Antibody Mutations at the Surface of a Bacterial XRE Family Regulator

The binder, an antibody Fv, covered a patch of helices and connecting loops on a bacterial XRE family transcriptional regulator. This surface combined aliphatic side chains, an exposed histidine and several acidic residues. All structures and binding effects described here were computed, and none was measured.

Target sequence: MTAAAAAPASQAEEFNPDPGALLDAVTKHLNLKNDAALARALEFAPPVISKIRHSKLPVGAMALIRMHEVSGIEIKDLRALMGDRRKHFRGQASE

Starting design: VH: EVQLLESGGGLVQPGGSLRLSCAASGFSISRYLLSWVRQAPGKGLELVSDIRSRALGYATYYSDSVKDRFTISRDDSKNTLYLQMNSLRAEDTAVYYCTVIETIRLHYWGQGTLVTVSS VL: DIQLTQSPSSLSASVGDRVTITCRASQSVISARINLLHWYQQKPGKAPKLLIYRASSLQSGVPSRFSGSGSGTDFTLTISSLQPEDFATYYCQHIPYLGSTFGGGTKVEIK

A model of the two together, with the target as the first chain:
């Protein structure tokens, strides 16, 4: 039970993302019916998209790369769709 | 260097059939939307058919003018796109282009192959 | 299906002229905040050549005198100073998930 408190909170706190907006935009762009269809198109295990949608799993680099490869949407535009303006890459002092 | 090379065009009588091929080199077609686009003499560009990648279930689209007569297919292992054209009509006379539609930075067109449908 | 109407269907212009070509879509071509509209140049006997992708992005190797603008349903291709090699036919294209469509073309002729 205490192990659950250690894993996903730190990733969620690094972002101010809207994963649902990203997933919905990509799903609509690809004319897919639902999260299960999106998972298949991106070659993810069935529950992965649902976990991303509900912030149980972050939108990671592999998810963005696969979305880019399948949709043609640039990585910067995919980040913009979920509101990812965080300074991890360009504003983080600890580089 | 990226190349798309169409072949299989020629003169055919109405009601006949032809099979067009498009061999791609310099990149893999496996992830991309592939299309056949045609241009009748003195006319504009017209989509014939689209086919999506395996990840998108090889979903296809046919223009109404060719639906039920033409069949698009792809063989990603041979890096080749095909168009089977049956029940050809005079209005199918055109230059047929193979295209790779951008998903990254690929907007390539072949040089075209002429199909002439004439008695 | 989305229909694309290009205007004008043809025009005559002199070297050095500013040329503006429009493409109007029957419905918005925006998907995932991207305008799925592209511009091509075609010379007689040649395959079309991409000029502008996603409404306003200049393709590599295309001269900067070409520009694209617009969003949603109304799009413009501009040639800021027409050159002899720019006399050609120009097409807009919408590429949705499936079923791309082309405008009817605009022939740019020497005056």
């Amino acid at each position: 039970m205490t192990a659950a408190a250690a894993a996903p909170a730190s990733q969620a706190e690094e972002f101010n993302p809207d994963p649902g907006a990203l997933l919905d935009a990509v799903t609509k762009h690809l004319n897919l019916k639902n999260d299960a269809a999106l998972a298949r198109a991106l070659e993810f295990a069935p529950p992965v998209i649902s976990k991303i949608r509900h912030s149980k799993l972050p939108v990671g680099a592999m998810a963005l790369i696969r979305m880019h490869e399948v949709s043609g949407i640039e990585i910067k535009d995919l980040r913009a769709l979920m509101g990812d303006r965080r300074k991890h890459f360009r504003g983080q002092a600890s580089e | 260097e990226v190349q798309l090379l169409e072949s299989g065009g020629g003169l055919v009588q109405p009601g006949g059939s032809l099979r067009l091929s498009c061999a791609a080199s310099g990149f893999s077609i496996s992830r991309y939307l592939l299309s056949w686009v045609r241009q009748a003499p003195g006319k504009g560009l017209e989509l014939v058919s689209d086919i999506r990648s395996r990840a998108l279930g090889y979903a296809t689209y046919y223009s109404d003018s060719v639906k039920d007569r033409f069949t698009i297919s792809r063989d990603d292992s041979k890096n080749t796109l095909y168009l089977q054209m049956n029940s050809l009509r005079a209005e199918d006379t055109a230059v047929y282009y193979c295209t790779v539609i951008e998903t990254i930075r690929l907007h390539y067109w072949g040089q075209g192959t002429l199909v002439t449908v004439s008695s | 299906d989305i229909q694309l109407t290009q205007s004008p269907s043809s025009l005559s212009a002199s070297v050095g002229d500013r040329v503006t070509i429009t493409c109007r879509a029957s419905q918005s071509v925006i998907s995932a905040r991207i305008n799925l509209l592209h511009w091509y140049q075609q010379k007689p006997g040649k395959a079309p050549k991409l000029l502008i992708y996603r409404a306003s992005s200049l393709q590599s190797g295309v001269p900067s005198r070409f520009s694209g603008s617009g969003s949603g349903t109304d799009f413009t291709l501009t040639i800021s100073s027409l050159q002899p090699e720019d006399f050609a036919t120009y097409y807009c294209q919408h590429i949705p998930y499936l079923g791309s469509t082309f405008g009817g073309g605009t022939k740019v002729e020497i005056k």

Numbering runs sequentially along each chain. H: and L: mark the binder's heavy and light chains, and residues without a prefix belong to the target. Each step was compared with the reference, the best design up to that point.

Step 1 was L:Tyr97Asp in CDR-L3, where the tyrosine lay against Leu30 and Asn31. The variant was a poorer predicted binder and could not be placed confidently on the target. A short, charged aspartate was probably ill suited to covering a leucine.

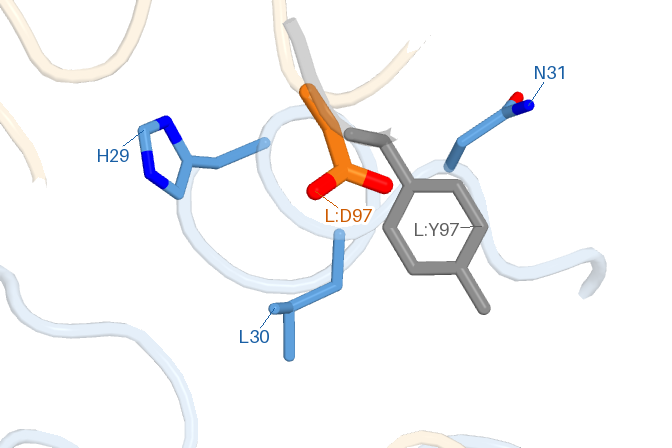
L:Tyr97Asp near His29, Leu30 and Asn31, with the old side chain gray, the new one orange and target residues blue. The close-ups each come from a single predicted structure, whose polar contacts are dashed; the discussion ignores those that don't recur across predictions.

Step 2, L:Ser31Thr, altered a CDR-L1 serine that was hydrogen-bonded to His29. This was predicted to diminish binding sharply, and no reliable pose emerged. Threonine retains a hydroxyl, so its extra methyl may have crowded the site or turned that hydroxyl away.

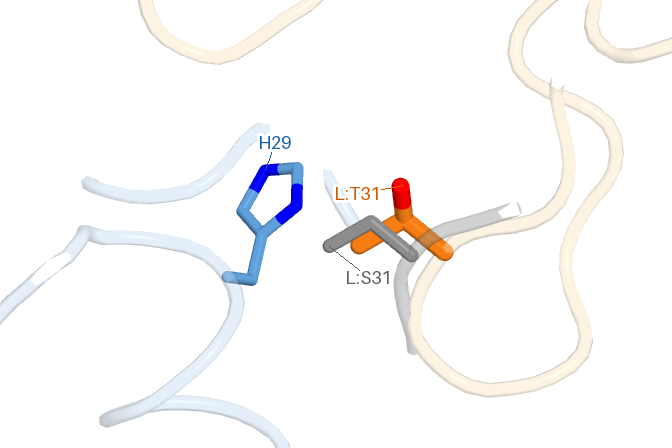
L:Ser31Thr beside His29.

In step 3, L:Leu36Tyr replaced a CDR-L1 leucine resting on the same histidine. The design underperformed in silico. Its placement was uncertain, though the larger ring may have disturbed the fit around His29.

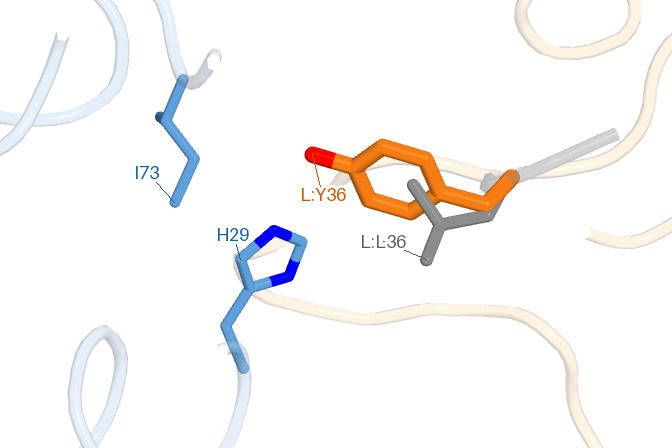
L:Leu36Tyr with His29 and Ile73.

Step 4 was H:Arg31Lys in CDR-H1, where arginine both leaned on Glu69 and formed a salt bridge with it. The lysine variant was a better predicted binder and became the reference. It kept the salt bridge but gave up the packing, so the contacts offered no clear explanation for the gain.

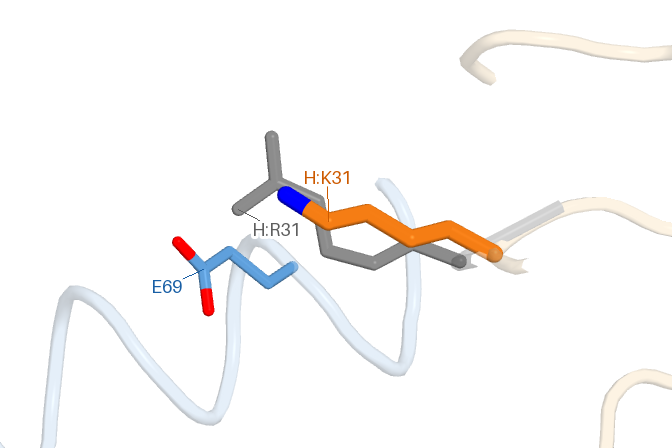
H:Arg31Lys opposite Glu69.

Step 5, H:Ile104His, changed a CDR-H3 residue with no consistent target contact. By the model, the variant was less likely to bind. Histidine found no steady partner either, but the light chain's contacts shifted. L:Ala32 reached Ile73, L:Arg33 left the Ala80 backbone to pair with Asp77, and L:Arg54 lost its own salt bridge to that aspartate. The effect was probably indirect.

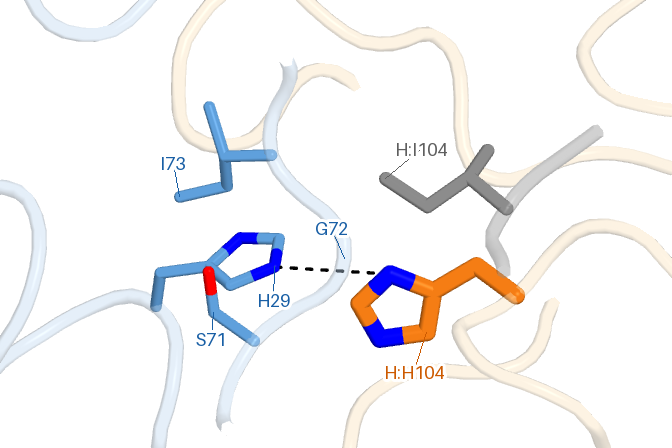
H:Ile104His near His29, Ser71, Gly72 and Ile73.

Step 6 combined H:Leu56Tyr/L:Ala32Leu. The CDR-H2 leucine had sat against Leu30 and Val70, and the CDR-L1 alanine against His29 and Leu81. The pair was predicted to be severely damaging and left no credible pose. Both mutations added bulk at existing contacts, which suggested crowding, but neither could be blamed individually.

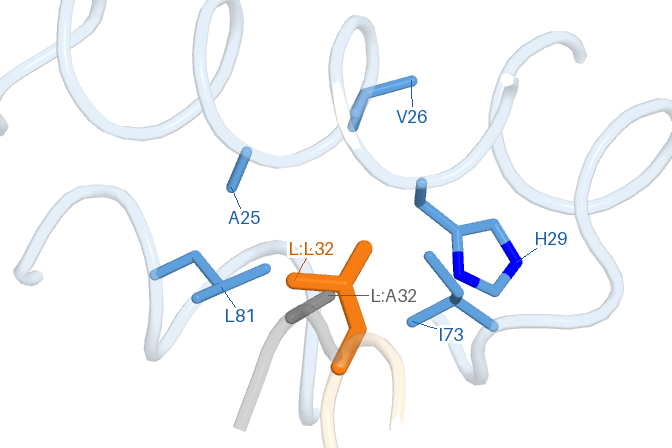
L:Ala32Leu among Ala25, Val26, His29, Ile73 and Leu81.

In step 7, H:Ala55Met lengthened a CDR-H2 side chain that touched Val70. The result was a poorer predicted binder. Methionine kept that contact and extended to Glu43, while L:Arg33 lost its hydrogen bond to the Ala80 backbone. The added reach may not have repaid the cost of ordering a long, flexible side chain.

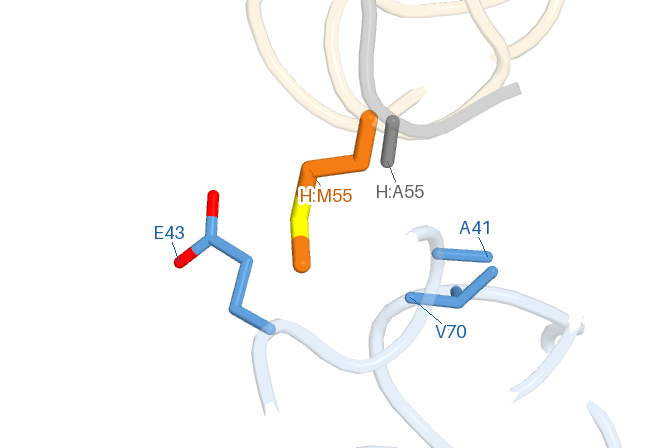
H:Ala55Met with Ala41, Glu43 and Val70.

Step 8, H:Ala55Val/L:Tyr97Gln, revisited the alanine on Val70 and the tyrosine on Leu30 and Asn31. This design outperformed the reference in silico, and both mutations were carried forward. Valine settled against Ala41 and Glu43. Glutamine hydrogen-bonded to His29 and lay along His29 and Leu30, while H:Arg52 gained a hydrogen bond to the Leu30 backbone. The links from L:Arg33 to Ala80 and from L:Arg54 to Asp77 disappeared. A compact valine and a neutral amide, longer than the earlier aspartate, plausibly suited these sites, but their contributions could not be separated.

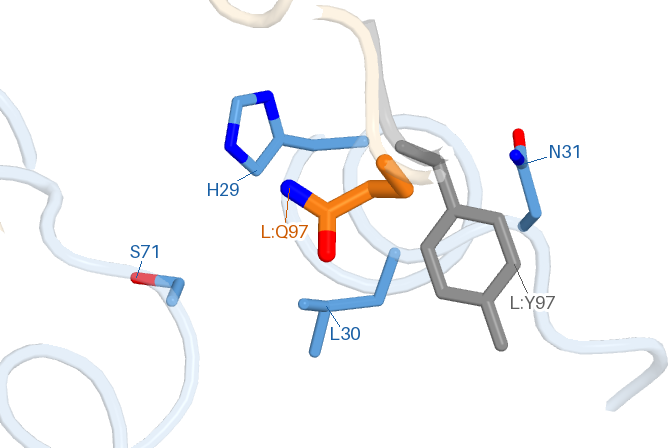
L:Tyr97Gln with His29, Leu30, Asn31 and Ser71.

Step 9 was L:Ile34Phe, at a CDR-L1 position in contact with Ile73. The mutation was predicted to diminish binding. Phenylalanine still met Ile73 and also pressed on Asp77. An aromatic ring offers little to a carboxylate and may have shielded it from water.

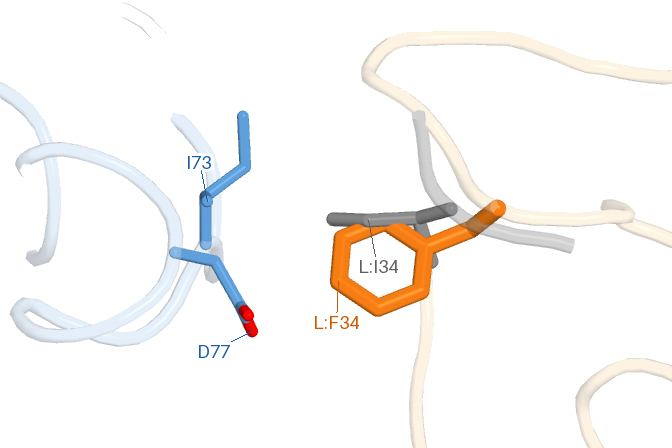
L:Ile34Phe against Ile73 and Asp77.

Step 10 paired H:Thr103Leu/L:Ser31His, replacing a CDR-H3 threonine that grazed Gly72 and the serine bonded to His29. The model rated this variant far less likely to bind and gave it no dependable pose. The outcome fitted the idea from step 2 that L:Ser31 had little room to grow, although the leucine could also have contributed.

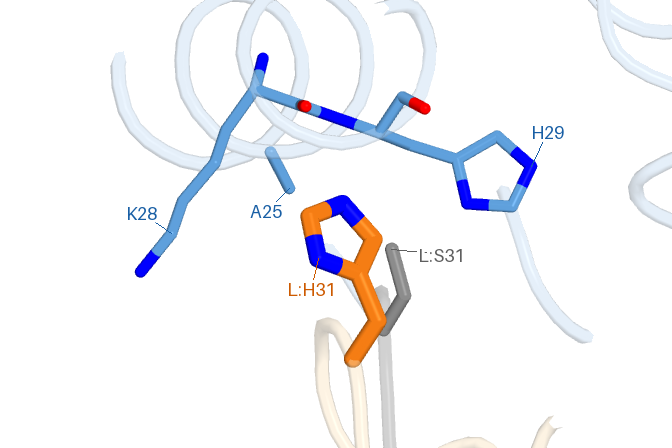
L:Ser31His, laid onto the earlier design's pose, near Ala25, Lys28 and His29.

Step 11, H:Leu56Val, shortened the leucine that by then rested on Leu32 and Val70. The variant underperformed badly in silico, with no trustworthy placement. Valine is also hydrophobic, so the site probably depended on leucine's particular length and shape.

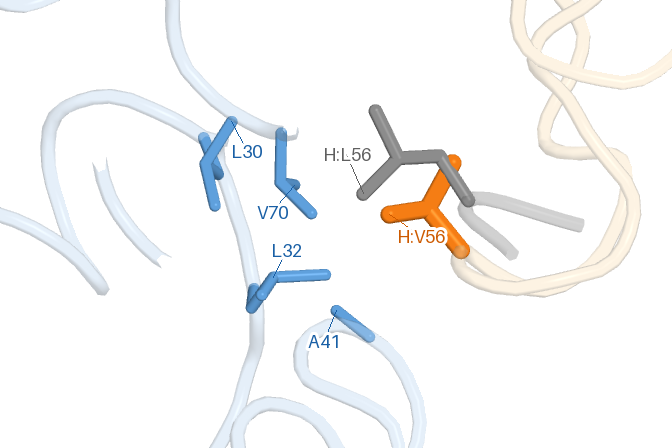
H:Leu56Val among Leu30, Leu32, Ala41 and Val70.

In step 12, H:Arg52Val replaced the CDR-H2 arginine that hydrogen-bonded to the Leu30 backbone. It was predicted to be damaging. Valine made no lasting contact, although L:Ala32 picked up Ile73 and L:Arg33 picked up Ala80. That extra packing apparently did not compensate for a hydrogen bond that valine's side chain cannot donate.

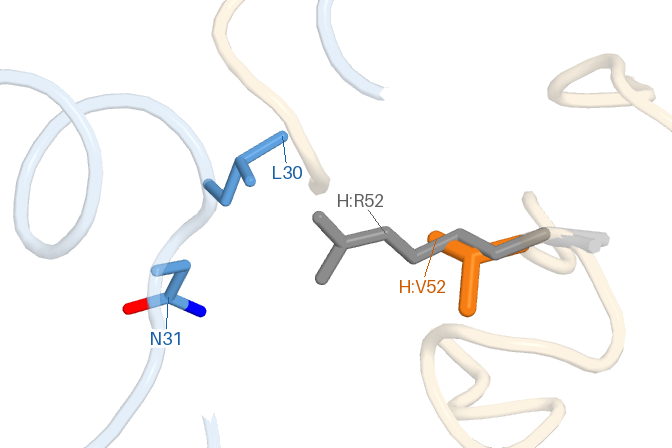
H:Arg52Val near Leu30 and Asn31.

Step 13 was H:Leu56Gly/L:Arg54Pro. The leucine lay on Leu32 and Val70, and the CDR-L2 arginine was hydrogen-bonded to the Gly72 backbone. This was a much poorer predicted binder, and its pose was unresolved. Glycine removed a hydrophobic side chain, while proline removed a hydrogen-bond donor and constrained the loop. Either might have been enough.

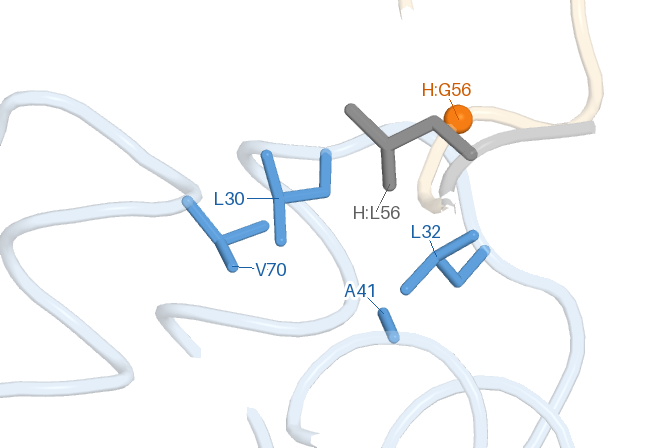
H:Leu56Gly, laid onto the earlier design's pose, with Leu30, Leu32, Ala41 and Val70.

Step 14, H:Lys31Arg, reversed step 4 at a point when the lysine only brushed Glu69. The reversal was predicted to be tolerated, with essentially no change, and the reference kept its lysine. Arginine's contact with Glu69 was just as faint. The earlier advantage of lysine therefore seemed to depend on the rest of the interface.

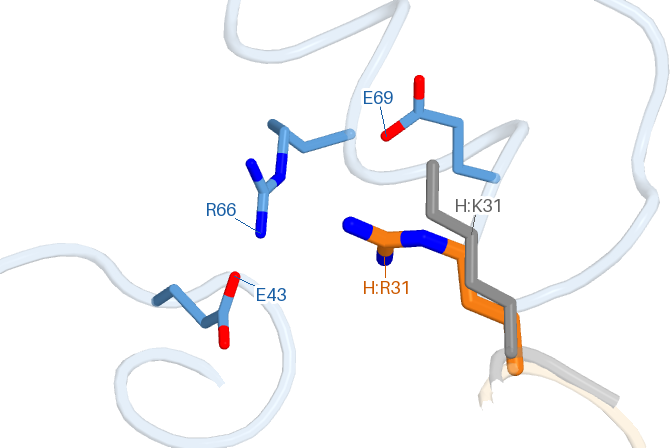
H:Lys31Arg near Glu43, Arg66 and Glu69.

Step 15 was H:Glu102Lys in CDR-H3. The glutamate had no stable contact in the reference, though it had been close to Glu74 in the starting design. The mutation was predicted to boost binding and entered the reference. Lysine itself scarcely touched Gly72, but H:Ile104 formed a backbone-to-backbone hydrogen bond with Gly72 and packed against Ile73. H:Val55 also reached Val70, while L:Arg54 released the Gly72 backbone. Reversing the charge near an acidic stretch may have let CDR-H3 settle closer.

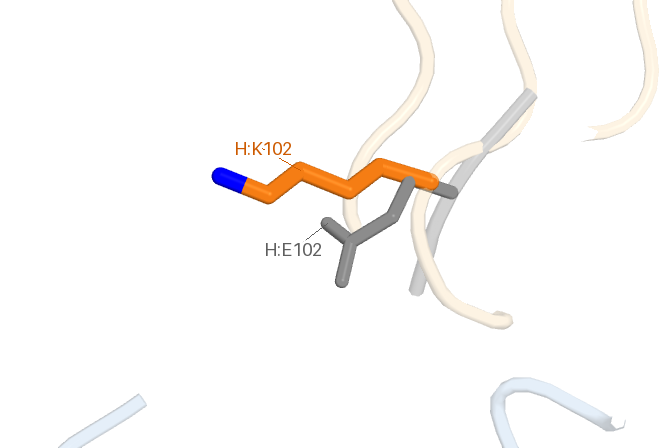
H:Glu102Lys, with no target residue close enough to be drawn.

Step 16 combined H:Arg105Phe/L:Leu36Tyr, changing a CDR-H3 arginine in marginal contact with Glu74 and the leucine on His29. The variant was far less likely to bind, by the model. Phenylalanine remained marginal at Glu74, and tyrosine both packed on His29 and hydrogen-bonded to it. However, H:Thr103 lost its packing on Gly72, H:Ile104 lost its backbone bond there, and H:Val55 left Val70. L:Arg54 also came near the like-charged Lys76. The new hydrogen bond apparently could not offset this disruption. Tyrosine had already underperformed alone in step 3, and the role of the lost positive charge was not isolated.

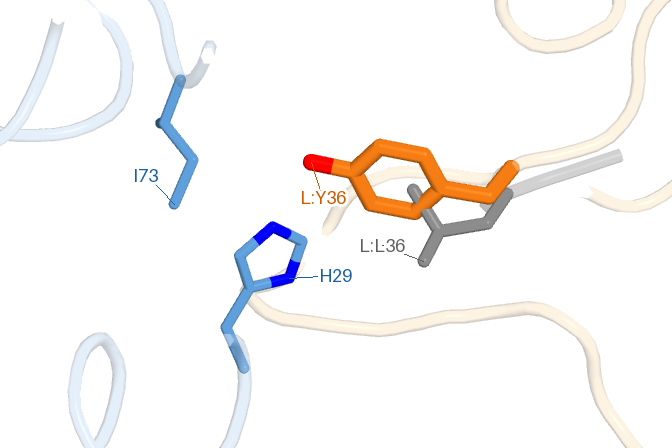
L:Leu36Tyr beside His29 and Ile73.

The best design overall came from step 15 and carried H:Arg31Lys/H:Ala55Val/H:Glu102Lys/L:Tyr97Gln. It was a far better predicted binder than the starting design, although its modelled interface was only moderately confident.

Final design: VH: EVQLLESGGGLVQPGGSLRLSCAASGFSISKYLLSWVRQAPGKGLELVSDIRSRVLGYATYYSDSVKDRFTISRDDSKNTLYLQMNSLRAEDTAVYYCTVIKTIRLHYWGQGTLVTVSS VL: DIQLTQSPSSLSASVGDRVTITCRASQSVISARINLLHWYQQKPGKAPKLLIYRASSLQSGVPSRFSGSGSGTDFTLTISSLQPEDFATYYCQHIPQLGSTFGGGTKVEIK

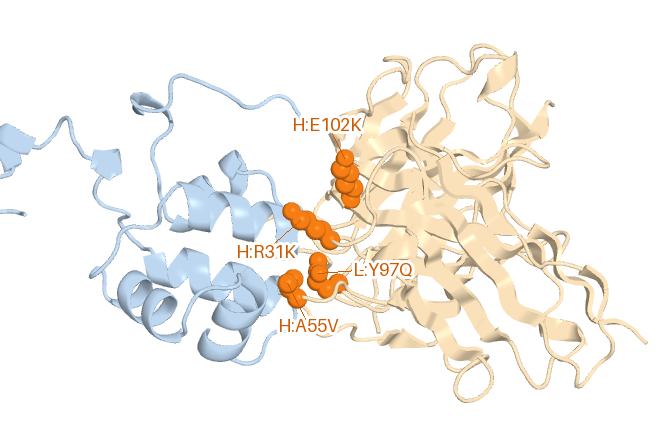
The whole final complex, with the target pale blue, the binder pale orange and the side chains that differ from the start as orange spheres.

For this target, the predictions favored a close fit around His29 and Leu30. A small hydroxyl at L:Ser31 and a neutral amide at L:Gln97 supplied hydrogen bonds to the histidine, L:Ala32 and L:Leu36 packed against it, and the long H:Arg52 reached the Leu30 backbone. On the hydrophobic surfaces they favored aliphatic side chains of matching size: H:Leu56 on Leu32 and Val70, the compact H:Val55 on Ala41 and Val70, and L:Ile34 and H:Ile104 on Ile73, with the latter also bonding to the Gly72 backbone.

Near the acidic residues, the predictions favored positive charge. H:Lys102 was preferred to glutamate, and in the final model H:Lys31 paired with Glu69, H:Arg54 with Glu43 and L:Arg54 with Asp77. The changes to avoid, by the same predictions, were enlarging L:Ser31, shortening H:Leu56 or H:Arg52, placing aspartate at L:97 or methionine at H:55, and substituting aromatic rings for the aliphatic side chains at L:34, L:36 and H:104.